Side-chain changes in a minibinder against the lysozyme inhibitor LprI domain

The target was the lysozyme inhibitor LprI N-terminal domain-containing protein from Acinetobacter.

Target sequence: MISAQAAAIAQQGYSETYTRCINHAYGQTEVLQKCVDQELKQHKKRLKKSYRDYYKVSGQHQANVIQQYELWERRVQSQCYTAMDNQFGRLQQSRCILAQVIEQANYYGTRYIP

Starting minibinder sequence: NEEEFEKLYNEIYDLFDQIFDKIDEMDDDDEGDDKLLFMFHSVARALDQAPPEDKVAVAKFFIDILEDILKALQ

The predicted pose of the binder on its target:
């Protein structure tokens, strides 16, 4: 049965596959990293497609759309990348990037809902 | 003319979609996707900045390049 928590997670954009992967990792960093990497790969594809579709219909504002995307990339770099070079730092970086990618893909996707 | 440019513009985006799909099927690192997105932005900027009388010619130039890239990936 769908719980309120499962519905909220789906509204944020995380897949059910990701949620199950995280829940079965039992806190193991290597397994959690694989869960994040799988989810990130899918949402990077979604982001790039959503972005191109959004750009295609932006008309006279296309230069602004490119500039906004590049600013977003710089924000992800400044917010998510860390100097900590270990398992936990890499996992936290990947999780931060995943959240940013999902949010941005949702932004591009929801601007053209009929 | 403007109608021809719109047709070619849509064709460019269809070609990019096909190339992105092909790169996504390969054993990818993020490097291939990043280079392709950089190229997408470069093409988009060139089309935007081209004078109106040149836009069809610039679009045809990029279509030829994108078709060659897609063929090389097959």
């Amino acid at each position: 049965m769908i719980s309120a928590q499962a519905a909220a997670i789906a509204q944020q954009g995380y897949s059910e596959t990701y949620t199950r992967c995280i829940n079965h990792a039992y806190g193991q960093t290597e397994v959690l990293q694989k869960c994040v990497d799988q989810e990130l790969k899918q949402h990077k594809k979604r982001l790039k497609k959503s972005y191109r579709d959004y750009y295609k219909v932006s008309g006279q504002h296309q230069a602004n759309v490119i500039q906004q995307y590049e600013l977003w990339e710089r924000r992800v770099q400044s917010q998510c990348y860390t100097a900590m070079d270990n398992q936990f730092g890499r996992l936290q970086q990947s999780r931060c990037i995943l959240a940013q990618v999902i949010e941005q893909a949702n932004y591009y996707g929801t601007r053209y809902i009929p | 003319n403007e109608e021809e440019f719109e047709k070619l513009y849509n064709e460019i985006y269809d070609l990019f979609d096909q190339i992105f799909d092909k790169i996504d099927e390969m054993d990818d690192d993020d490097e291939g996707d990043d280079k392709l997105l950089f190229m997408f932005h470069s093409v988009a900027r060139a089309l935007d900045q081209a004078p109106p009388e040149d836009k069809v010619a610039v679009a045809k130039f990029f279509i030829d390049i994108l078709e060659d890239i897609l063929k090389a990936l097959q």

All structures and binding changes described here were predicted by a computational model, and none was measured.

The first trial, D17P, was expected to hurt binding. Asp17, in the binder's first helix, had formed salt bridges with target Lys49 and Arg52, whereas the variant could not be placed reliably on the target. Proline removes both the charge and a backbone hydrogen bond donor, so it probably disturbed the helix. The starting design remained the parent, the best design so far.

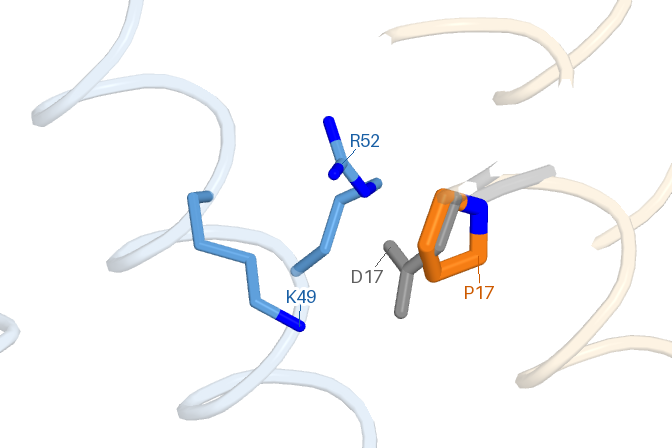
D17P laid onto the parent's pose, with the old side chain in gray, the new one in orange, and target Lys49 and Arg52 in blue. Only one of the repeated predictions is pictured each time, with dashes for its possible hydrogen bonds; the text follows the consensus of the predictions, so the two can differ.

Trial 2 combined Y9L/F20W and was expected to make little difference. In the first helix, Leu9 gave up the tyrosine's hydrogen bond to target Gln62, which binder Tyr13 took over. Trp20 lay against target Lys48 as well as Arg52, and binder Asp30 gained packing with target Lys44. These gains may have offset the loss, and the pair was dropped.

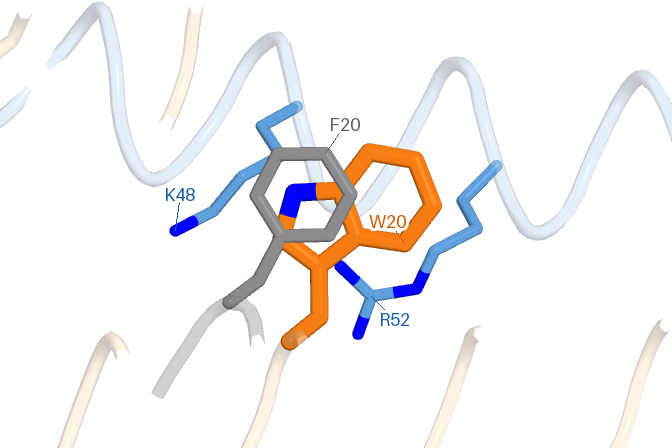
F20W beside target Lys48 and Arg52.

N10E/F20E, in trial 3, was expected to hurt. Binder Asn10 had only grazed target Lys56, but Phe20 had rested on target Arg52. No dependable complex emerged for the variant. Loss of the aromatic ring was a plausible cause, although the two changes were not separated.

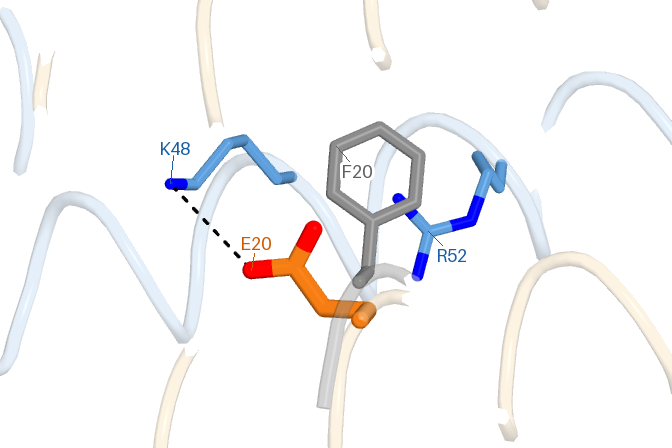
F20E with target Lys48 and Arg52.

Trial 4 made Y9F, with no appreciable effect predicted. Lacking the hydroxyl, Phe9 exchanged the hydrogen bond to target Gln62 for packing against that residue and Tyr55. Binder Asp33 also lost its salt bridge to target Lys48, which suggested that neither polar contact was essential.

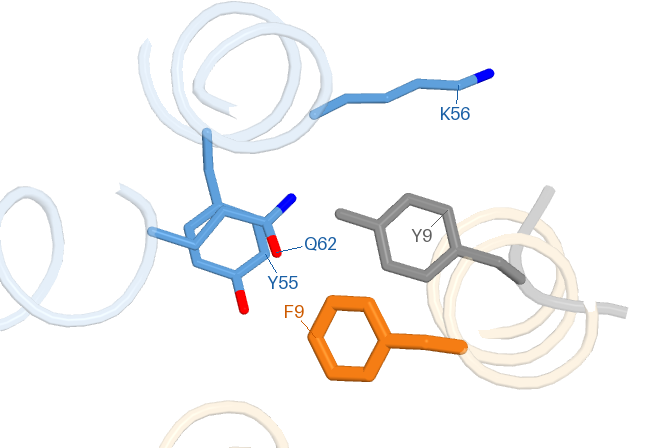
Y9F near target Tyr55, Lys56 and Gln62.

In trial 5, D17W was expected neither to help nor to hurt. Tryptophan replaced the aspartate's salt bridges with packing on target Tyr51 and Arg52, and removed a negative charge close to target Asp53. Binder Tyr9 switched its hydrogen bond from target Gln62 to Tyr55, while binder Phe20 left target Arg52. The exchanges appeared to balance.

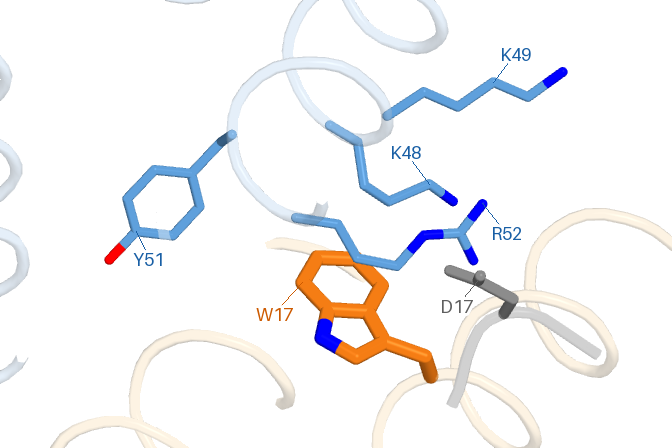
D17W among target Lys48, Lys49, Tyr51 and Arg52.

For trial 6, N10L/F40Y, predicted binding was again about level, and the starting design stayed the parent. Leu10 made no lasting contact. In the second helix, Tyr40 kept the phenylalanine's packing on target Tyr55 but not on Tyr51, and binder Asp30 gained packing with target Lys44. A more polar aromatic ring seemed acceptable here.

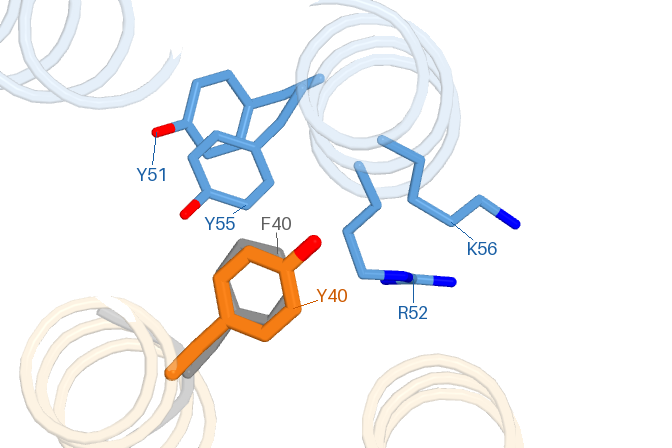
F40Y with target Tyr51, Arg52, Tyr55 and Lys56.

Trial 7 introduced F38K/H41N, which was expected to help and became the parent. Both positions lay in the second helix, where residue 38 had no consistent target contact before or after. Asn41 preserved the histidine's hydrogen bond to target Tyr51 and its packing on Tyr51 and Ile66, but no longer reached Tyr69. The smaller amide may have fitted better, or lysine may have suited position 38 better than a hydrophobic ring; neither change could be credited alone.

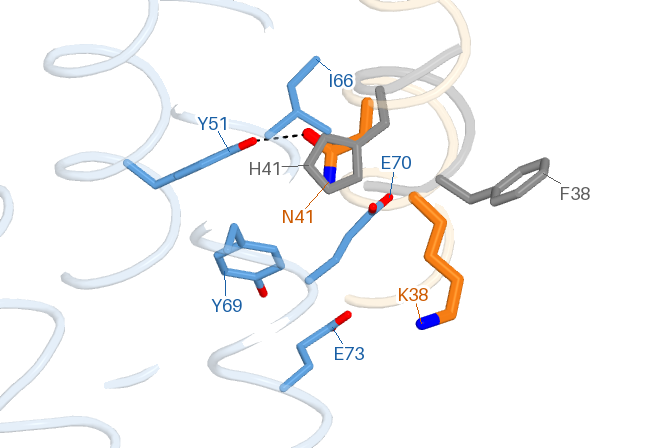
H41N and F38K with target Tyr51, Ile66, Tyr69, Glu70 and Glu73.

L37W, the eighth trial, was expected to hurt greatly. Leu37 of the second helix had nestled against target Lys48, Tyr51 and Tyr69, and with tryptophan the model found no convincing binding arrangement. The indole was probably too bulky for a space that leucine already filled.

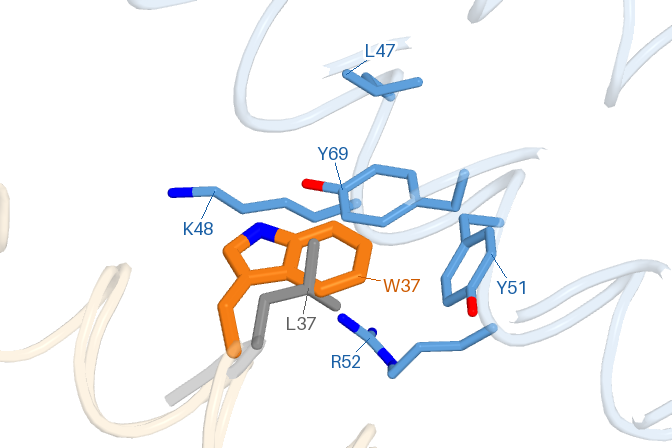
L37W amid target Leu47, Lys48, Tyr51, Arg52 and Tyr69.

Trial 9 tested Y13D, and the change was expected to hurt. Tyr13 in the first helix had lain against target Tyr55 and Lys56. Aspartate instead made a salt bridge and a backbone hydrogen bond with target Arg52. Binder Asp17 lost its bridge to target Lys49 and its proximity to Asp53, while binder Asp24 traded packing on target Lys45 for a bridge to Lys48. The new charge pairs apparently could not replace the broad surface of the ring.

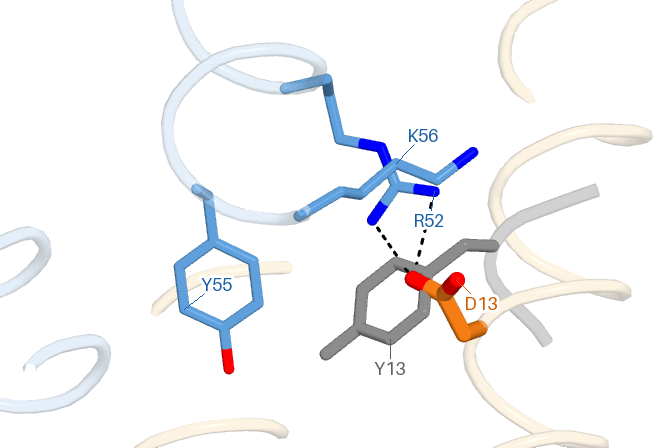
Y13D beside target Arg52, Tyr55 and Lys56.

With L37P/R45Y, trial 10 was expected to hurt binding severely. The changes removed the packing of Leu37 together with binder Arg45, which had leaned on target Ile66 and paired with Glu70. The variant had no trustworthy placement. Proline may have distorted the second helix, but the lost salt bridge could also have contributed.

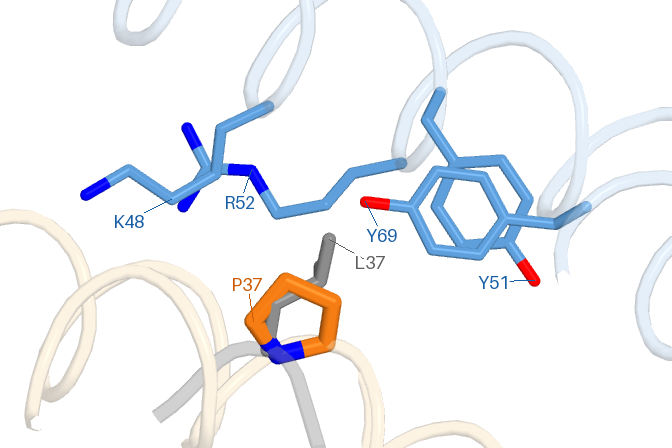
L37P with target Lys48, Tyr51, Arg52 and Tyr69.

Trial 11, D29E/N41I, was also expected to hurt greatly, and its binding geometry was uncertain. Asp29 sat in a binder loop without a regular partner, whereas Asn41 had hydrogen bonded to target Tyr51. Unlike histidine and asparagine, isoleucine cannot make that bond through its side chain, so N41I was the likelier cause, though it was not tested alone.

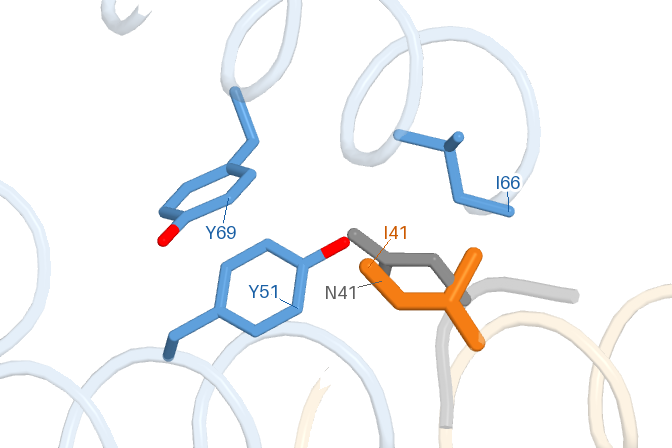
N41I near target Tyr51, Ile66 and Tyr69.

In trial 12, D33G was expected to help, and it joined F38K/H41N in the parent. Asp33, in the second helix, had packed against target Lys48 and formed a salt bridge with it; glycine scarcely reached that lysine. The contacts did not explain the gain, although glycine might have eased the backbone near the preceding loop.

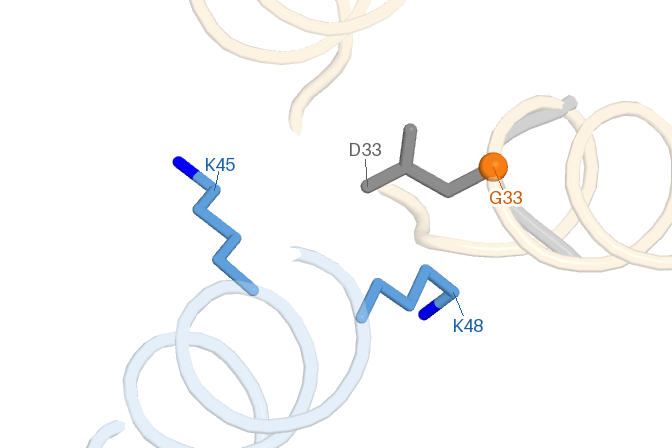
D33G beside target Lys45 and Lys48.

Trial 13 repeated D17W on this parent, where it was expected to hurt badly. Binder Asp17 by now bridged to target Lys56 as well as Lys49 and Arg52, and the variant yielded no reliable complex. The interface may have come to depend more on this aspartate. A change that was neutral in one background thus did not transfer to another.

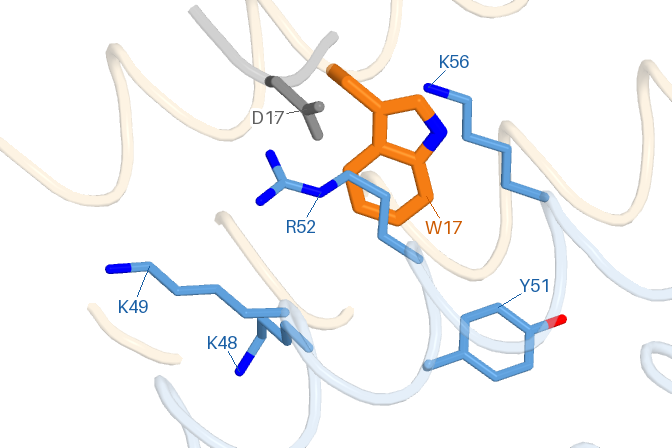
D17W with target Lys48, Lys49, Tyr51, Arg52 and Lys56.

A44L followed in trial 14 and was expected to hurt. Both alanine and leucine at this second-helix position touched target Tyr55. Binder Lys38 gained a salt bridge to target Glu73, but binder Asp17 lost its bridge to target Lys56, and binder Asp30 its packing on target Lys44. The larger side chain may have shifted how this particular parent sat.

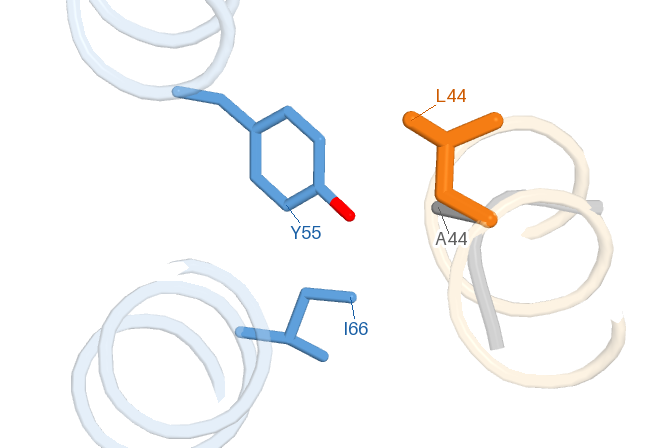
A44L near target Tyr55 and Ile66.

Trial 15 made Y9K, a change that was expected to help and was carried forward. Lys9 only brushed target Gln62, and binder Tyr13 took up the hydrogen bond that Tyr9 had made. The same handover had brought no benefit in trial 2, so it did not by itself account for the improvement.

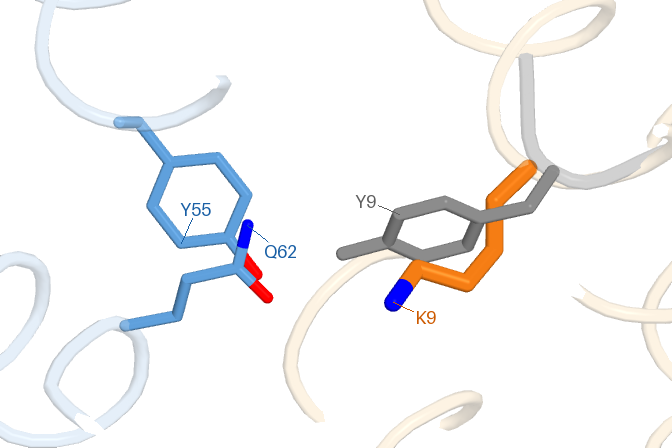
Y9K with target Tyr55 and Gln62.

The pair G33Q/R45H, in trial 16, was expected to hurt substantially. Gln33 added packing on target Lys45 and Lys48, and binder Leu37 also met Lys48. His45, however, lost the arginine's salt bridge to target Glu70 and made only glancing contact with Ile66. Histidine is shorter and mostly uncharged, which could explain the decline, but restoring a side chain at position 33 might also have been costly.

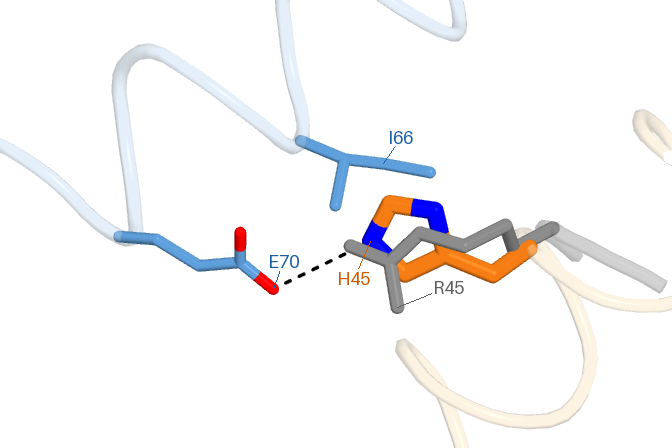
R45H beside target Ile66 and Glu70.

In trial 17, F40M was expected to hurt. Binder Phe40 had spanned target Tyr51, Arg52 and Tyr55, and methionine kept all but Tyr55. Since Tyr40 had retained that contact and been tolerated, an aromatic ring reaching target Tyr55 seemed to matter.

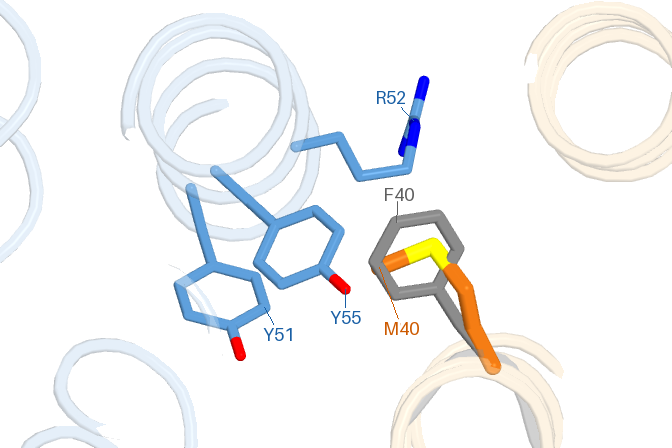
F40M among target Tyr51, Arg52 and Tyr55.

Trial 18 combined A44M/V58L, which was expected to help, and both changes entered the parent. Met44 rested on target Tyr55 as alanine had, and binder Lys9 gained a hydrogen bond to target Gln62. Residue 58, in the third helix, had no persistent target contact in either form, so any effect there was presumably on the binder's own fold. The contributions could not be separated.

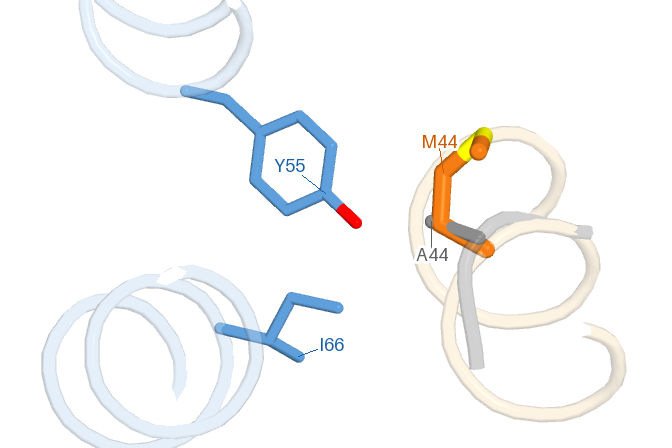
A44M with target Tyr55 and Ile66.

M44L, in trial 19, was expected to leave binding much as it was, and Met44 was retained. Leucine still met target Tyr55, and binder Asp27 gained a backbone hydrogen bond with target Lys41. Leucine had fared worse than alanine earlier yet matched methionine here, suggesting that the surrounding sequence, perhaps Leu58 or Lys9, influenced the comparison.

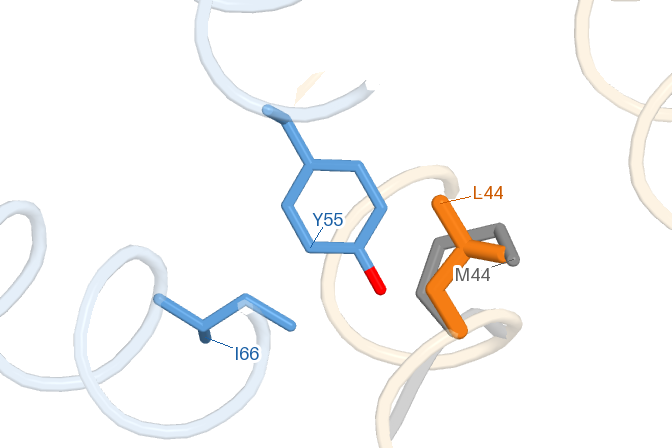
M44L near target Tyr55 and Ile66.

The best design overall was therefore that of trial 18, carrying Y9K/D33G/F38K/H41N/A44M/V58L. It was predicted to bind far better than the starting design, with a confidently modelled interface.

Final minibinder sequence: NEEEFEKLKNEIYDLFDQIFDKIDEMDDDDEGGDKLLKMFNSVMRALDQAPPEDKVALAKFFIDILEDILKALQ

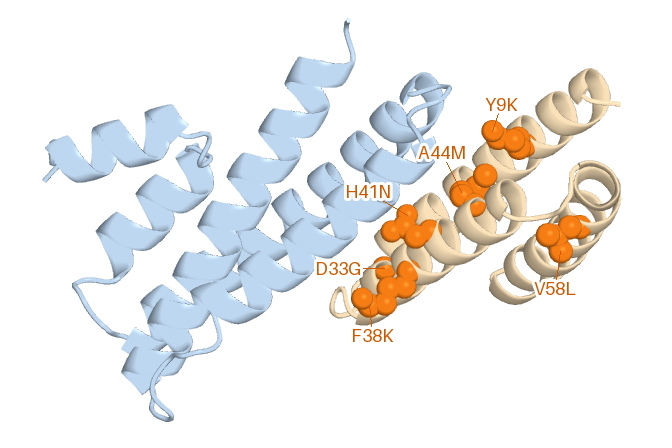
The whole final complex, with the target in pale blue, the binder in pale orange, and side chains that differ from the start as orange spheres.

The predictions favored a binder that covered the target's helical surface around Tyr51, Tyr55 and Tyr69 with closely fitted side chains. On the binder, this meant leucine at position 37, aromatic rings at 13, 20 and 40, and a compact polar residue such as asparagine at 41 to hydrogen bond with target Tyr51. Glycine was preferred at 33 and lysine at 9, while methionine and leucine served about equally at 44 in the final background, which included Leu58.

Around this center, the favored design matched the target's charges. Binder Asp17 paired with target Arg52 and Lys56, and binder Asp27, Asp30 and Asp34 engaged the patch formed by target Lys41, Lys44 and Lys48. Binder Lys38 and Arg45 met target Glu73 and Glu70, respectively. The predictions argued against proline in the contacting helices, tryptophan at 37, an acid at 13, methionine at 40, and replacing Asp17 once it also reached target Lys56. With less certainty, because the changes came in pairs, they also disfavored an acid at 20, a hydrophobic residue at 41 and the loss of arginine at 45.